The starting design is a nanobody of 119 residues, modelled against a mostly helical surface of its target, reactive intermediate/imine deaminase. All structures here are predictions, and every effect on binding is computed from them rather than measured.

Target sequence: MVNVYEHPNISRAMKEPITLDGMKVFGPYTPGVKAGNQFWLSGQISIDQGDDIVSQTKGALAKIDALLDAGGFRKEDICFAQVLLDTIDDYAAMNTVYGAWVEDMEVRPARAAFEAGALPKGALVEIVVQGVQS

Starting binder sequence: QVQLQESGGGLVQAGGSLRLSCAASGSTSSIFIVGWYRQAPGKLRELVAAIARDGKTTYADSVKGRFTISRDNAKNTVYLQMNSLKAEDTAVYYCNALGTRSGRLVDYWGQGTQVTVSS

A model of the two together, with the target as the first chain:
Amino acid sequence: MVNVYEHPNISRAMKEPITLDGMKVFGPYTPGVKAGNQFWLSGQISIDQGDDIVSQTKGALAKIDALLDAGGFRKEDICFAQVLLDTIDDYAAMNTVYGAWVEDMEVRPARAAFEAGALPKGALVEIVVQGVQS
Amino acid sequence: QVQLQESGGGLVQAGGSLRLSCAASGSTSSIFIVGWYRQAPGKLRELVAAIARDGKTTYADSVKGRFTISRDNAKNTVYLQMNSLKAEDTAVYYCNALGTRSGRLVDYWGQGTQVTVSS
């Protein structure tokens, strides 16, 4: 049995919110959470930037950039991204925008991309990221 | 900095054709997608067509088969050939370039060019 003295300080990483000034939260979630050097961002959508997949992907990625900045992280810290699409037919156009966003990264995030049954607010794309400061 | 200059708009009768041009200047090597958007009074801006650096194209359903986007890399110019024009194509047409700067996506917009299709 491991005694407490051999593990004298099993400290819990405290969760801290990641928010943006002026950002309103309209549901029961935090826009981002960090714990130690790890982070999780809520899925980002951007229906106010246009009704097309290119505009909405650009807007979602810009919100991710802003939240990472607010949390003290960089997009290079992202380990995993999920891209939820209203229709898989938008995959290629989404991927062109996403590809530009990750082009300069030495190690790009692991990724899942798939068609969802529906997205909030009728969005065409939602992007969820998580990672760790290296 | 990237600057975009649209040209080629004007008044045309239904069934007619126009070619829009978008000339890019400045730091154009960072551009990945150039697109045309349009906005009619009281409507949201909508994507018409886009062309990626690798040549892949995207069209709105409402313009497929009538509009063609193309690129002349030597001139840093993207064209929108608009054929079989309809009254509902009447709008201000904006060129948009999506690029990167310091790892961030950056949008550049032209000032817009009016296309008016009379019936």

Numbering runs sequentially along each chain, without an antibody scheme. In the binder's CDR1 loop, F32 rests against target A100 and E103, and I33 against target T96 and V97. From the framework, Y37 hydrogen-bonds to target S55, while L47 meets target D52.

In CDR3, L98 lies against target K58 and V97, and L105 against target L61, A100 and W101. The backbone of binder G103 hydrogen-bonds to target K75. Binder R104 leans on target D65 and forms a salt bridge with D69, while binder D107 pairs with target K58.

Trial 1 combines I33V in CDR1 with G103R and L105P in CDR3, and the modelled interaction gets much weaker. The variant cannot be placed reliably, so its contacts are unknown. Losing a flexible glycine and adding a rigid proline could distort CDR3, but no single edit can be blamed.

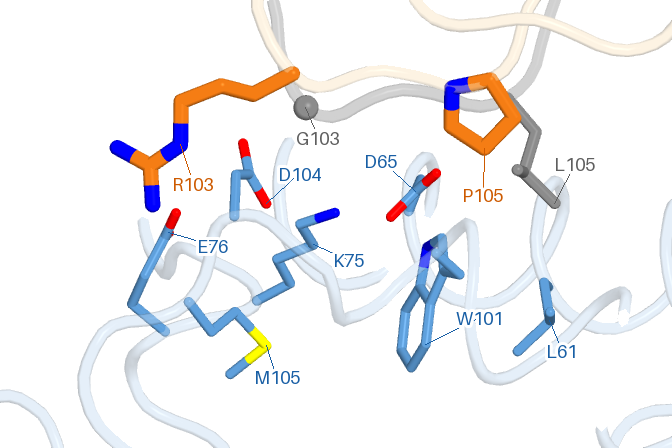
L105P and G103R, overlaid on the earlier pose near target L61, K75 and W101, with old side chains gray, new ones orange and target residues blue. Throughout, dashed lines are the polar contacts of just the one model drawn; the text counts only contacts that most of the models share.

Trial 2 makes A52S in CDR2 with R104V and L105F, and badly underperforms the starting design in silico. Binder position 52 still only grazes target T96, and F105 finds target K58, L61, V97 and W101. Valine, however, gives up the arginine's contacts with target D65 and D69, a plausible part of the cost.

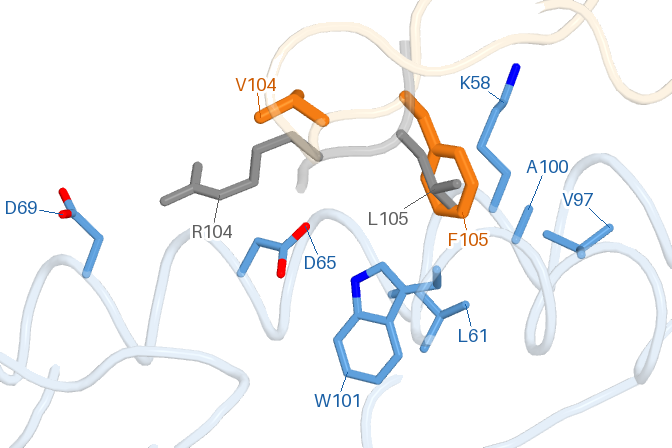
L105F and R104V, with target L61, D65, D69 and W101.

Trial 3 introduces T58I in CDR2, and the modelled interaction gets stronger. Threonine hardly reaches target A93, whereas isoleucine settles against it. A larger, nonpolar side chain probably suits the alanine's methyl group. This design becomes the running best.

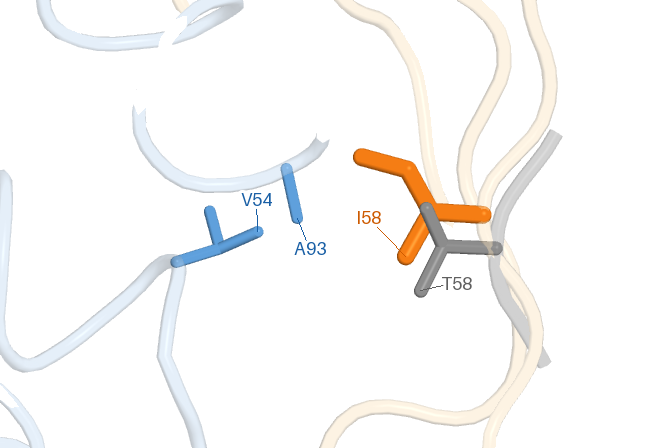
T58I beside target V54 and A93.

Trial 4, F32I in CDR1, performs about level with the running best in silico. Isoleucine keeps target A100 but loses E103. Nearby, binder I33 trades target V97 for V54, and binder T100 gains target A100, while binder E46 comes near the similarly charged target D51. These changes may cancel, and the edit is not kept.

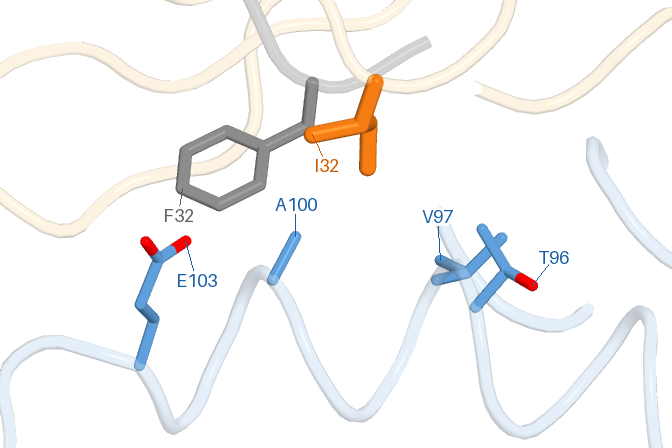
F32I among target T96, V97, A100 and E103.

With F32L in trial 5, the modelled interaction gets weaker. Leucine also keeps target A100 and loses E103, and binder L105 loses a contact with target K58. Since isoleucine gives up E103 without penalty, side-chain shape and the response of neighbours seem likelier explanations than that contact.

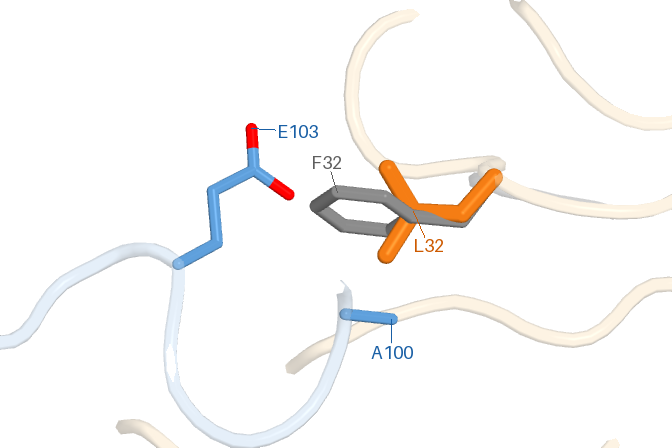
F32L beside target A100 and E103.

Trial 6 tests F32Y and leaves the modelled interaction essentially unchanged. Tyrosine preserves the ring's contacts with target A100 and E103 and adds a hydrogen bond to E103. Such a bond may merely replace bonds to water. The running best retains phenylalanine.

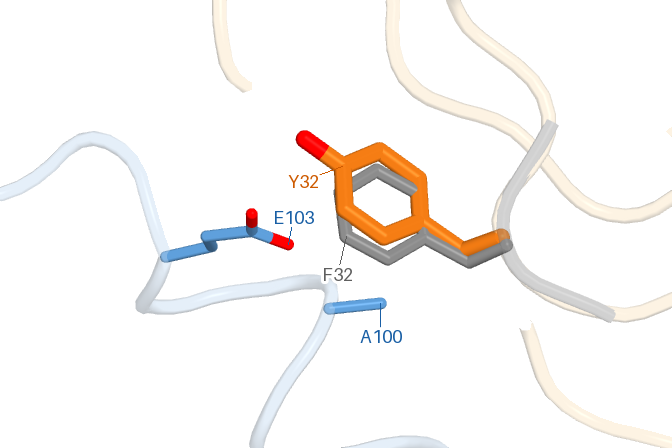
F32Y with target A100 and E103.

Trial 7, D107E in CDR3, outperforms the running best in silico and is carried forward. Both acids lie against target K58 and form a salt bridge with it, but the surroundings change. Binder F32, I33 and T100 gain target V97, V54 and A100 respectively, while I33 loses target V97 and binder L105 loses target A100. Glutamate's extra methylene may let the loops settle while preserving the charge pair.

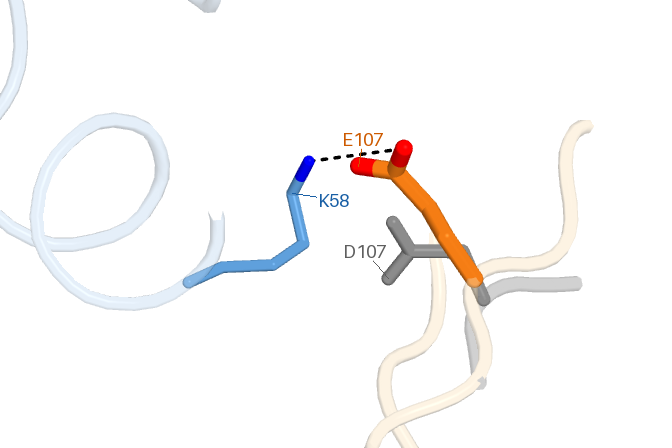
D107E beside target K58.

In trial 8, T100L in CDR3 makes the modelled interaction weaker. Threonine sits against target A100, while leucine instead meets D104, an acidic target loop residue and a poor chemical match. Binder F32 also loses target T96 and V97, and binder I33 loses target V54, suggesting that the disturbance spreads to CDR1.

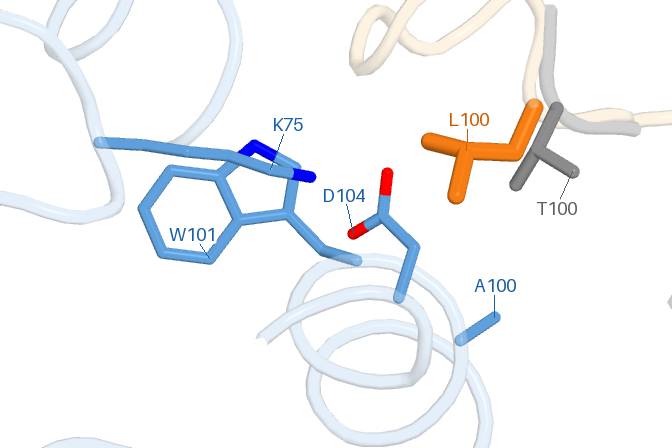
T100L near target A100, W101 and D104.

Trial 9 joins T100L to I33L and the CDR2 edit D54N, and the modelled interaction holds steady. Binder L100 again meets target D104, and binder position 54 has no lasting contact before or after. Binder L33 keeps target V54 and adds T96, which might offset the cost of T100L. The combination is set aside.

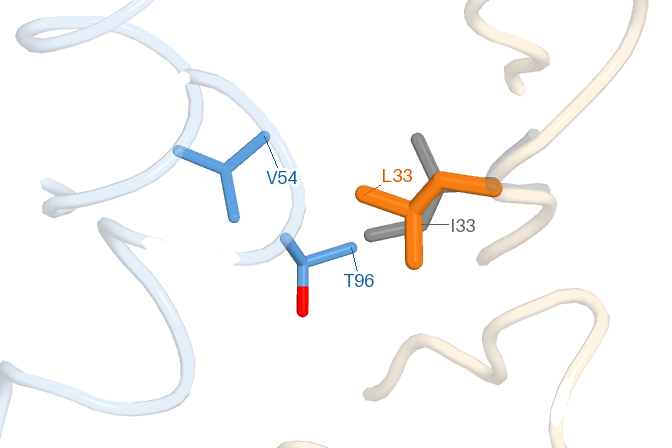
I33L with target V54 and T96.

Trial 10 brings together I33L, K56I in CDR2 and L105I, and outperforms the running best in silico. Binder L33 stays on target V54. Binder I56 brushes target T96, where lysine had no stable partner, and binder I105 keeps target K58 and W101 but releases L61. These modest changes do not explain the gain or single out an edit. All three are carried forward.

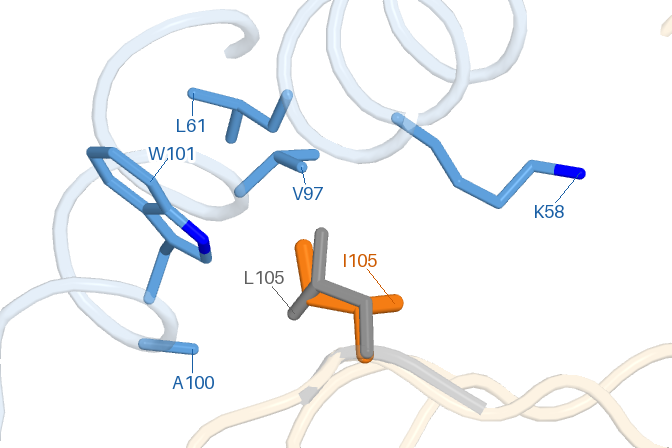
L105I among target K58, L61 and W101.

After I56V in trial 11, the modelled interaction is about the same. The smaller side chain rests on target A92 instead of skimming T96. Either branched hydrophobic residue seems acceptable here, and isoleucine stays.

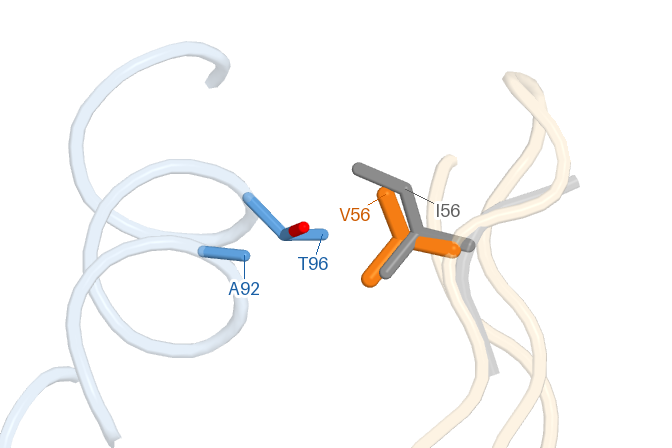
I56V near target A92 and T96.

Trial 12, T100M, roughly matches the running best in silico. Methionine retains target A100 and also reaches W101. Its flexible chain may fit where leucine's does not, but the added contact brings no clear benefit and the edit is dropped.

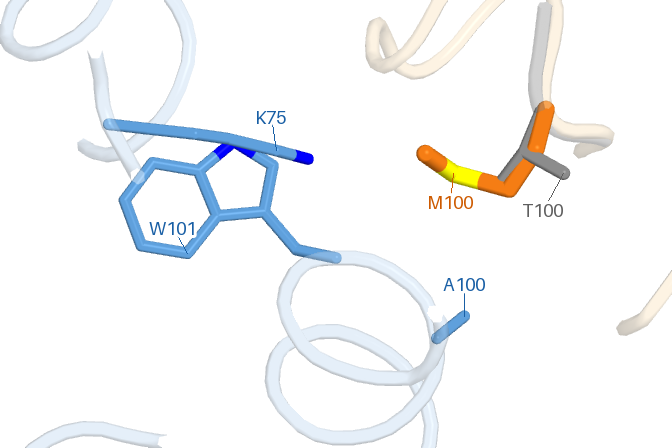
T100M with target K75, A100 and W101.

Trial 13 places L98E in CDR3, and the modelled interaction gets weaker. Glutamate keeps leucine's contact with target K58 and adds a salt bridge. However, binder E107 stops nestling against that lysine, and binder Y37 loses both its hydrogen bond and its packing with target D52. The two glutamates may be competing for one positive charge.

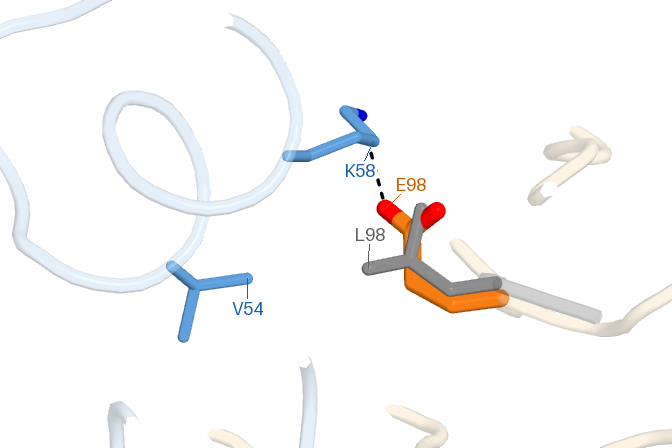
L98E beside target V54 and K58.

Trial 14 makes T100I, S102R and E107S, all in CDR3, with no appreciable change in silico. Binder I100 remains on target A100, and binder position 102 has no steady partner either way. Serine scarcely reaches target K58, so the salt bridge disappears. Either that bridge is dispensable here or the other edits compensate in ways the contacts do not show. None is kept.

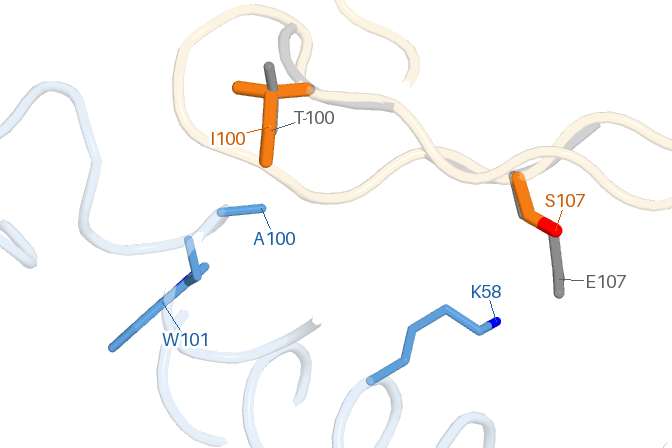
T100I and E107S, with target K58, A100 and W101.

Trial 15 applies F32L to the current running best, and the modelled interaction gets much weaker. Phenylalanine now spans target T96, V97 and A100, of which leucine keeps only A100. Binder L33 picks up target T96, but binder L98 loses target K58. The penalty exceeds that in trial 5, perhaps because the ring now covers more of the helix.

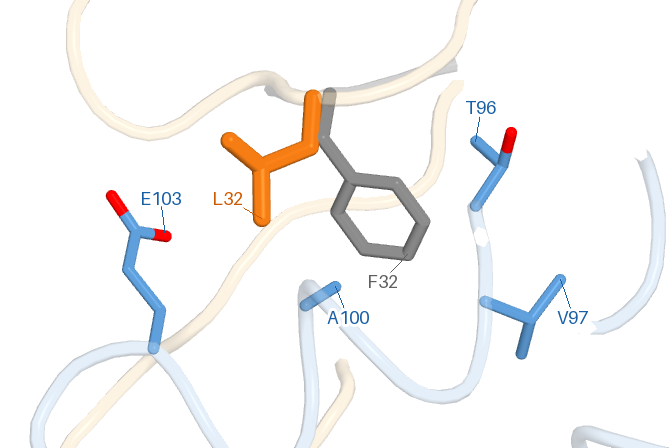
F32L among target T96, V97, A100 and E103.

Trial 16, combining L98P, G103A and R104L in CDR3, underperforms by a wide margin in silico. Proline still meets target K58, and alanine preserves the backbone hydrogen bond to target K75. Leucine touches target D65 but cannot replace arginine's salt bridges to D65 and D69, and the binder shifts on the target. Lost charge pairing and altered loop geometry could both contribute.

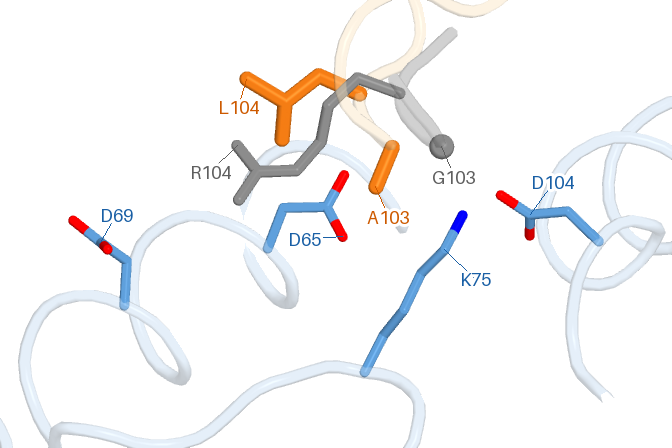
G103A and R104L near target D65, D69 and K75.

With F32S, trial 17 underperforms the running best in silico. Where the ring covered target T96, V97 and A100, serine only skims T96, A100 and E103. Binder A52 gains target T96, while binder L98 loses target K58. A small polar side chain appears unable to fill the ring's place.

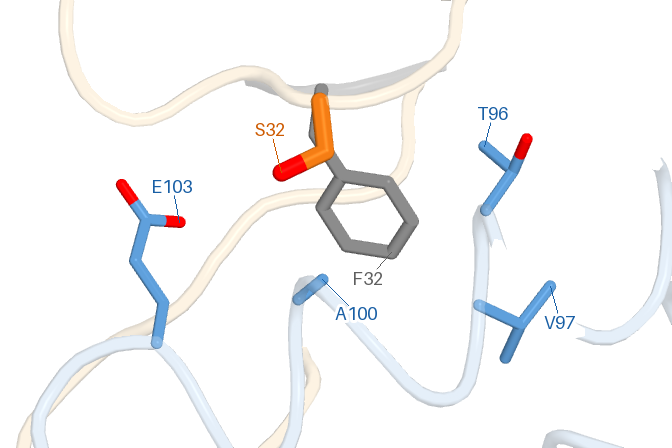
F32S with target T96, V97, A100 and E103.

The overall best is the design from trial 10, carrying I33L, K56I, T58I, L105I and D107E. It far outperforms the starting design in silico, and its interface is predicted with confidence.

Final binder sequence: QVQLQESGGGLVQAGGSLRLSCAASGSTSSIFLVGWYRQAPGKLRELVAAIARDGITIYADSVKGRFTISRDNAKNTVYLQMNSLKAEDTAVYYCNALGTRSGRIVEYWGQGTQVTVSS

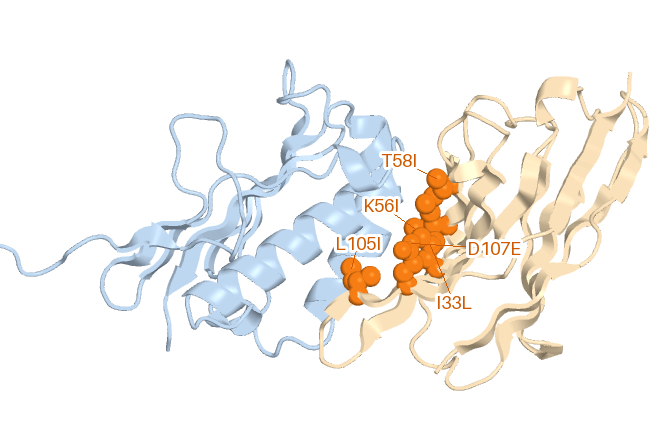
The final complex, with the target pale blue, the binder pale orange and side chains that differ from the start as orange spheres.

Against this target, the predictions favor hydrophobic coverage of the helices together with well-placed charges. Binder position 32 is best served by an aromatic ring over target T96, V97 and A100, although isoleucine is tolerated in an earlier design. Isoleucine at binder 58, against target A93, and glutamate rather than aspartate at binder 107, against target K58, are the individually supported gains, though the salt bridge itself may not be essential. Binder L33, I56 and I105 are favored as a set, with L33 on target V54 and I105 on target K58 and W101.

The predictions also favor keeping binder L98 against target K58 and binder R104 beside target D65 and D69, though the evidence for arginine comes only from combined edits. Framework Y37 and L47 and the backbone of binder G103 complete the modelled interface. The choices to avoid are leucine or serine at binder 32, glutamate at 98 and leucine alone at 100, with caution over prolines in CDR3. An added hydrogen bond or salt bridge does not by itself promise stronger predicted binding, especially when neighbouring contacts are lost.